# Tuning a minibinder against an *Escherichia coli* peptidylprolyl isomerase

An arginine stands out at this site on *Escherichia coli* peptidylprolyl isomerase: a charged strand residue among isoleucines and phenylalanines. Our binder is a 90-residue miniprotein.

Target sequence: MSQVTLHTNKGDILIQLHDDRCPETVAHFIELVKAGFYTGTIFHRVIPGFIIQGGGYQAGMVKAPEVEPIKNEGKTAASSLRGTVAMARLQEADSATTQFFINLADNSNLDYRDNQSAGYCVFGEVIEGMEVVDAIAAVETGRRGMLIDVPVSDVVIEGVDVA

Starting binder: MREFTKEEVKELKELKKKMEELKNEPPKDYKKEYKELKKVRKAFYKLFKDGEEVIIYEPEKGKIYFDDIYFLYLLKQVDDKLEIVEEKLK

Nothing here is measured; all structures and effects on binding come from a model.

That arginine is the target's Arg45. The binder's third helix lies across it and the hydrophobic Ile47, Phe50 and Phe101, while the binder's second strand follows the target loop from Arg143 to Ile148. Each trial swaps binder residues in the incumbent, the best design so far.

## Trial 1: E52D+Y65K+K76Q

Would the binder bind better or worse after E52D+Y65K+K76Q?

Prediction: Far worse. The model cannot place this variant reliably. In the incumbent, Tyr65 rests on the target's Met146 and Leu147, Lys76 hydrogen-bonds to the target's Asp106 backbone and Asn107, and Glu52 only grazes the target. Disturbing either of the first two could be costly, but the swaps cannot be separated. All are dropped.

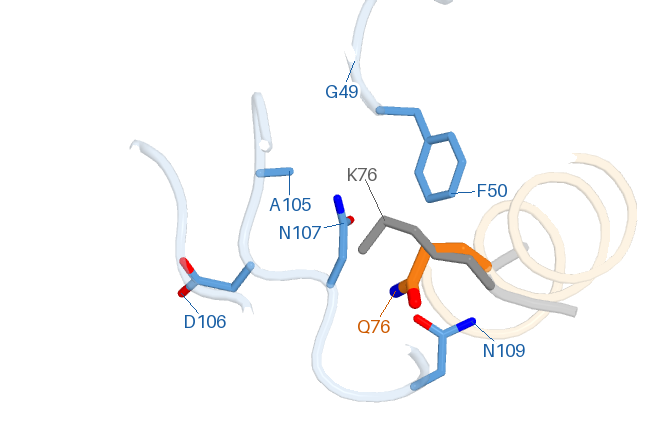
K76Q near the target's Phe50, Asp106 and Asn107, with the old side chain gray, the new one orange and target residues blue. Throughout, dashed lines are the polar contacts of just the one model drawn; the description keeps to bonds found in a majority of the models.

## Trial 2: L72F

True or false: relative to the incumbent, L72F would favor binding?

Prediction: True. Like leucine, Phe72 in the third helix lies against the target's Leu110 and Tyr120 and makes a backbone hydrogen bond to Asn109. With the partners unchanged, the larger ring presumably fills this hydrophobic spot more fully. L72F is carried forward.

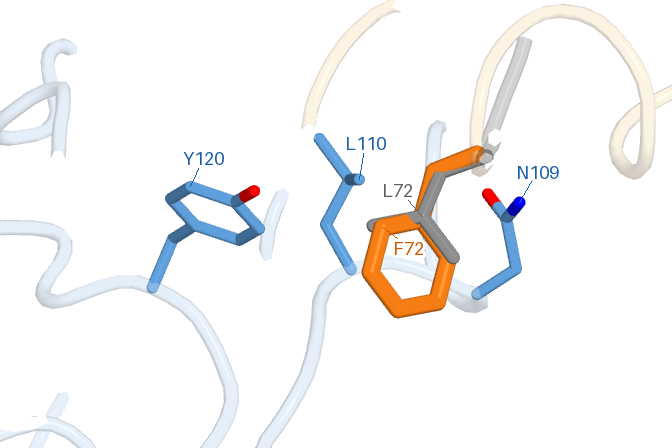
L72F beside the target's Asn109, Leu110 and Tyr120.

## Trial 3: D68P

Should D68P be considered a downgrade from the incumbent?

Prediction: No, essentially a lateral move. Asp68, at the start of the third helix, forms a salt bridge with the target's Arg89 and a hydrogen bond with Tyr120. Proline trades both for packing on the target's Leu90, and the binder's Glu53 loses its bond to the target's Gln91 backbone. Gains and losses seem to cancel, and the incumbent stays.

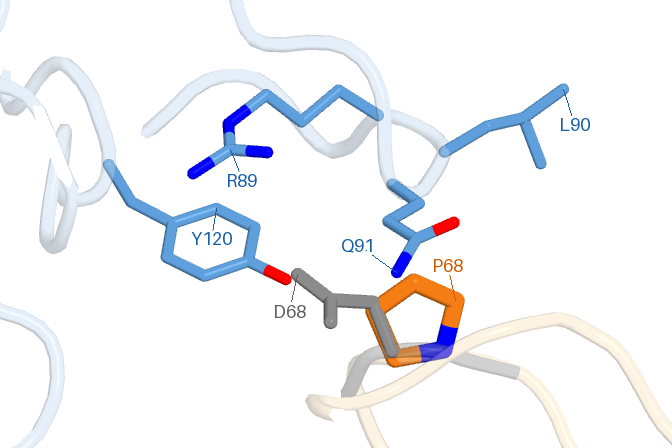
D68P near the target's Arg89, Leu90 and Tyr120.

## Trial 4: E53D+D67E+K76R

Would the binder bind more or less tightly after E53D+D67E+K76R?

Prediction: Far less tightly. The shorter Asp53 scarcely reaches the target's Leu90 and Gln91, though Glu67 preserves the salt bridge to Arg45. Arg76 still bonds to the target's Asn107 but exchanges Phe50 and Asp106 for Gly49 and Asn109. The binder's Ile69 also leaves the target's Phe101. These conservative swaps apparently unsettle the fit together, and none is kept.

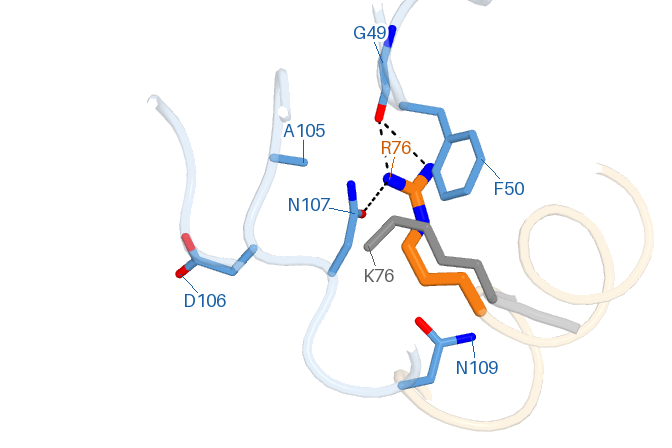
K76R among the target's Gly49, Phe50, Asp106, Asn107 and Asn109.

## Trial 5: E53Q+K63R+Y70R

True or false: E53Q+K63R+Y70R would favor binding?

Prediction: False; binding would be about the same. The binder's Tyr70 lies on the target's Arg45, Ile47 and Ile148. Arg70 retains the Ile148 packing and forms a salt bridge with Asp149, perhaps offset by the positive Arg45 nearby. Gln53 loses the bond to the target's Gln91, and Arg63 repeats lysine's contacts. The incumbent stays.

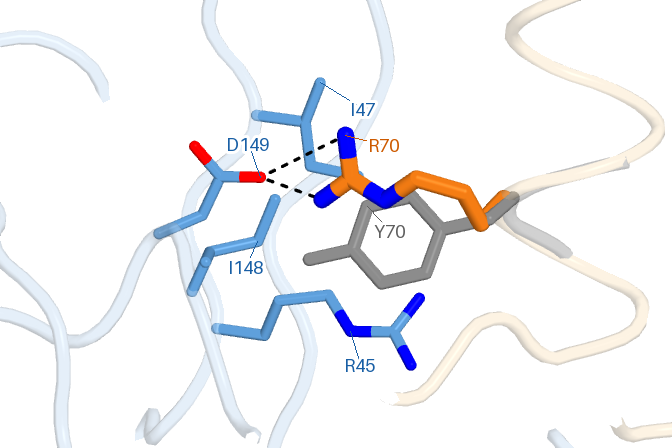
Y70R among the target's Arg45, Ile47, Ile148 and Asp149.

## Trial 6: E83Y

Is E83Y a downgrade from the incumbent?

Prediction: Yes, a large one. No dependable complex emerges. Glu83, late in the third helix, only brushes the target's Ser108, so its contacts do not explain the drop. The swap is discarded.

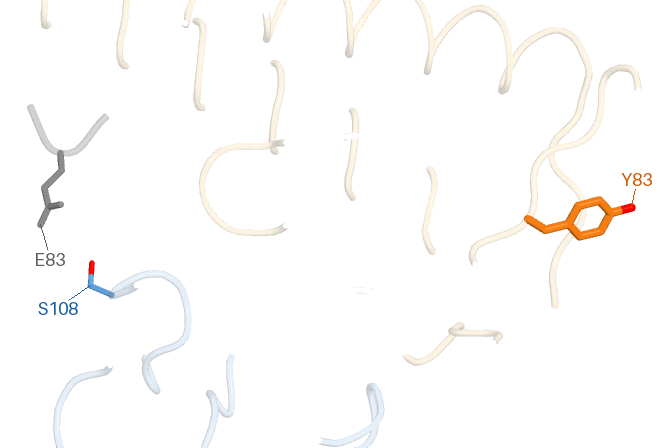
E83Y near the target's Ser108, with the variant laid onto the earlier design's pose.

## Trial 7: G51N+Y65I

Would the binder bind better or worse after G51N+Y65I?

Prediction: Neither, it should be similar. Ile65 keeps both the packing and the backbone-to-backbone hydrogen bond with the target's Met146, suggesting that this strand position needs no ring. Asn51 gains contact with the target's Gln91, while the binder's Glu53 loses its contacts and Asp68 its salt bridge. Neither swap is kept.

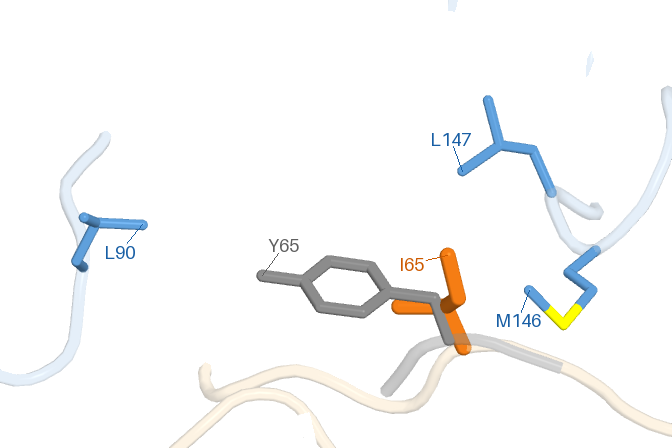
Y65I near the target's Leu90, Met146 and Leu147.

## Trial 8: I69K

True or false: I69K would favor binding?

Prediction: False; it would strongly disfavor binding. Ile69 nestles among the target's Arg45, Phe50, Ile51, Phe101 and Tyr120, and with lysine the model finds no convincing arrangement. Burying a positive charge in this oily pocket, next to an arginine, is the likely problem. Isoleucine stays.

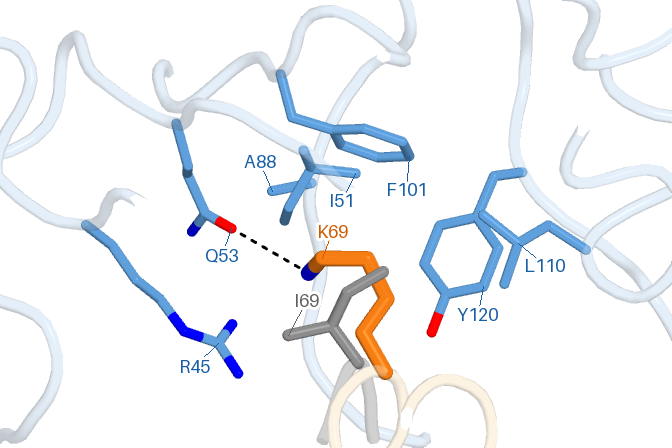
I69K among the target's Arg45, Ile51, Phe101 and Tyr120.

## Trial 9: K88E

Should K88E count as a downgrade?

Prediction: No, a lateral move. Near the binder's C-terminus, neither lysine nor glutamate makes lasting contact with the target, which probably explains why reversing the charge matters little. The incumbent stays.

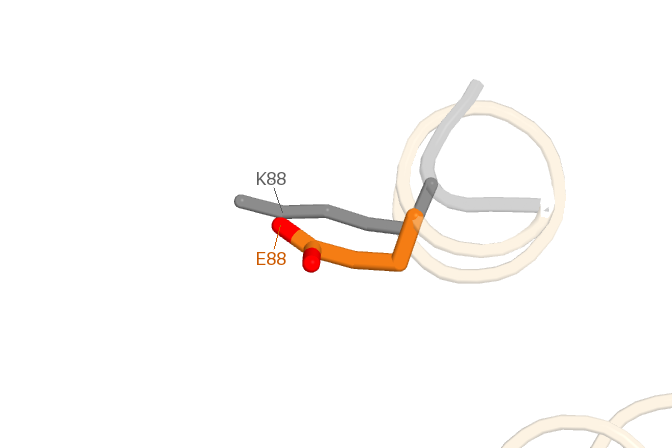
K88E, with no target residue close enough to be drawn.

## Trial 10: V9S+K63P+D68P

Would the binder bind better or worse after V9S+K63P+D68P?

Prediction: Better. Position 9, in the first helix, stays off the interface. Pro63 keeps lysine's backbone bond to the target's Arg143 and its packing on Met146. Pro68 again exchanges polar contacts for the target's Leu90. Prolines may stiffen the binder in a useful shape, but D68P alone was neutral and no single swap can take the credit. All three are carried forward.

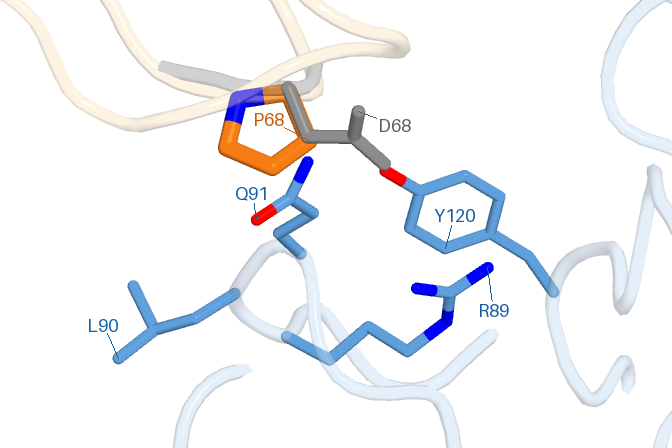
D68P beside the target's Arg89, Leu90, Gln91 and Tyr120.

## Trial 11: E52Q+P63L+I64V

True or false: E52Q+P63L+I64V would favor binding?

Prediction: False; binding would be largely unaffected. Leu63 loses the backbone bond to the target's Arg143 but still covers Met146, and the smaller Val64 still reaches Ile148. Gln52, like glutamate, skims the target's Gln91. Preserved hydrophobic packing may be enough here. The incumbent stays.

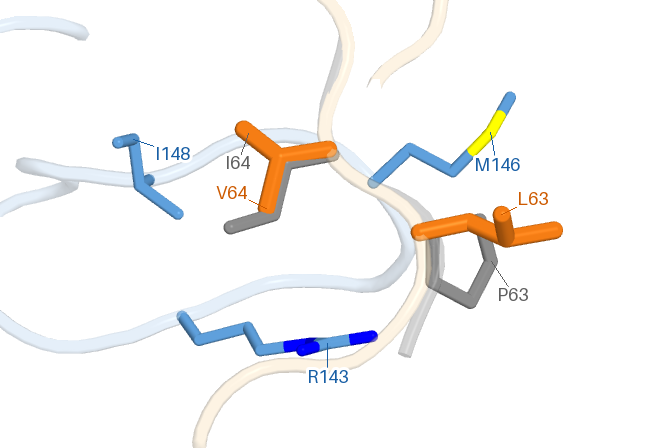
P63L+I64V along the target's Arg143, Met146 and Ile148.

## Trial 12: E52D+P63N+I64P

Is E52D+P63N+I64P a downgrade from the incumbent?

Prediction: Yes, a steep one. Asp52 gains a hydrogen bond to the target's Gln91, but Asn63 and Pro64 hardly touch Met146 and Ile148, and the Arg143 bond disappears. The binder's Tyr65 loses the target's Leu147, and Tyr70 its bond to the Ile148 backbone. The strand seems to loosen from the loop, possibly because proline distorts it at 64. None is kept.

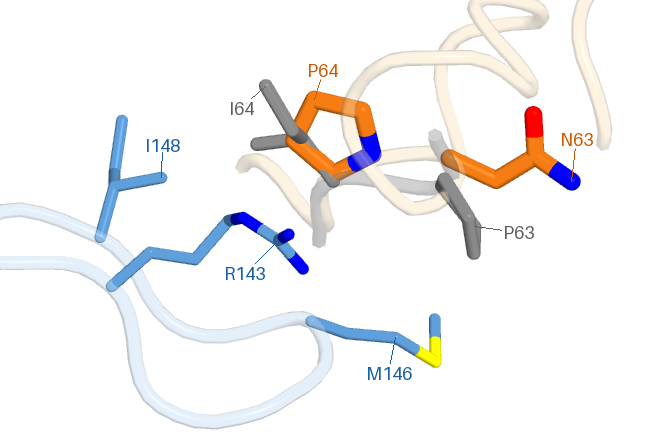
P63N+I64P along the target's Arg143, Met146 and Ile148.

## Trial 13: R41H+D50E+Y73F

Would the binder bind better or worse after R41H+D50E+Y73F?

Prediction: Neither, it should be similar. His41 removes a positive charge near the target's Arg113, and Glu50 adds a salt bridge to that arginine and a hydrogen bond to Ser117. Phe73 lies on the target's Ile47 and Phe50, as tyrosine does. Lost bonds to the target's Gln91 and Ile148 may offset the gains. The incumbent stays.

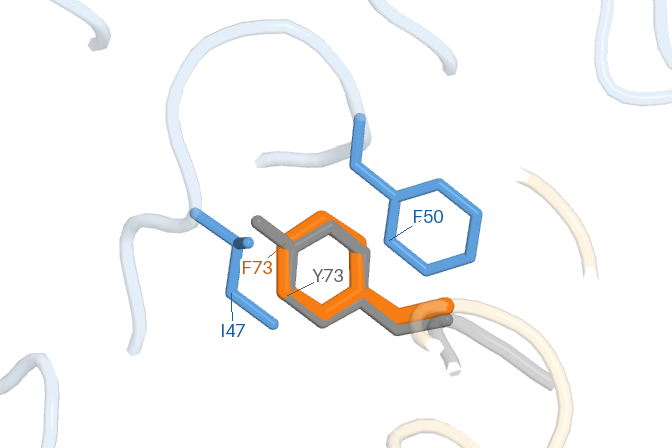
Y73F against the target's Ile47 and Phe50.

## Trial 14: I56V+Y73R

True or false: I56V+Y73R would favor binding?

Prediction: True. Arg73 also lies on the target's Ile47 and Phe50, plausibly through its long hydrocarbon stem. Position 56, in the first strand, remains out of contact. The binder's Tyr70 gains a hydrogen bond to the target's Arg45, Ile69 shifts from Arg45 to Phe50, and Glu52 settles on Gln91. Either swap could drive this adjustment, and both are carried forward.

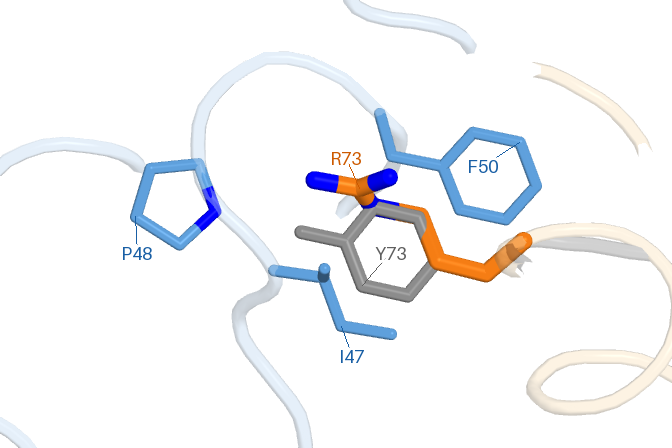
Y73R beside the target's Ile47, Pro48 and Phe50.

## Trial 15: P63F

Should P63F be considered a downgrade?

Prediction: Yes, a downgrade. Phe63 retains proline's contacts with the target's Arg143 and Met146, yet packing is lost elsewhere, on the target's Gln91, Asn109 and Asp149. The bulky ring may nudge the whole binder, though the local contacts give no clear reason. Proline stays.

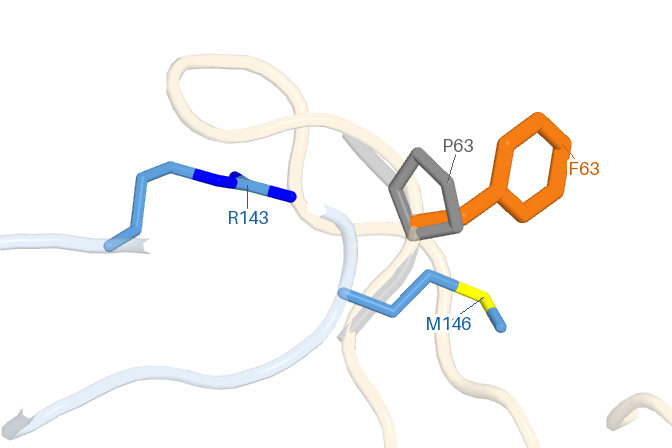
P63F beside the target's Arg143 and Met146.

## The resulting design

The best design comes from trial 14 and carries V9S+I56V+K63P+D68P+L72F+Y73R. It is predicted to bind far better than the start, with a confidently modelled interface.

Final binder: MREFTKEESKELKELKKKMEELKNEPPKDYKKEYKELKKVRKAFYKLFKDGEEVIVYEPEKGPIYFDPIYFFRLLKQVDDKLEIVEEKLK

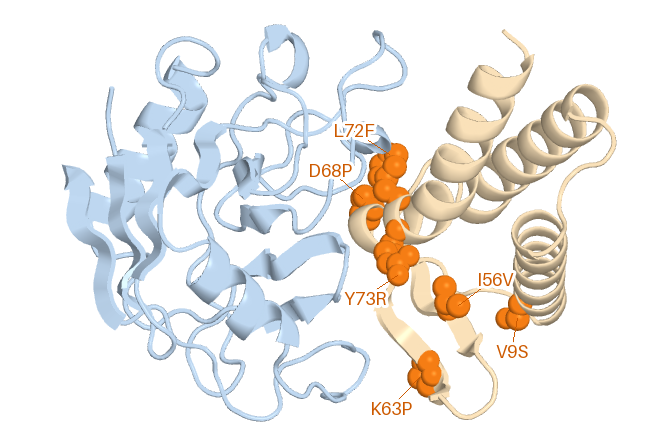
The final complex, with the target pale blue, the binder pale orange and side chains that differ from the start as orange spheres.

## What this target wants

The predictions favor hydrophobic anchors on the binder's third helix: isoleucine at 69, in the pocket lined by the target's Phe50, Ile51 and Phe101, and phenylalanine over leucine at 72, against Leu110 and Tyr120. Position 73 suits an aromatic ring or arginine across the target's Ile47 and Phe50.

Around these, the best design pairs Asp67 and Tyr70 with the target's Arg45, and Lys76 with Asp106 and Asn107. Both replacements of Lys76 fare badly, though always alongside other swaps.

The predictions also favor keeping the second strand snug against the target's Met146 and Ile148, with proline or leucine at 63, isoleucine or valine at 64, and tyrosine or isoleucine at 65. They argue against lysine at 69, phenylalanine at 63, tyrosine at 83, and combinations that pull this strand off the target's loop.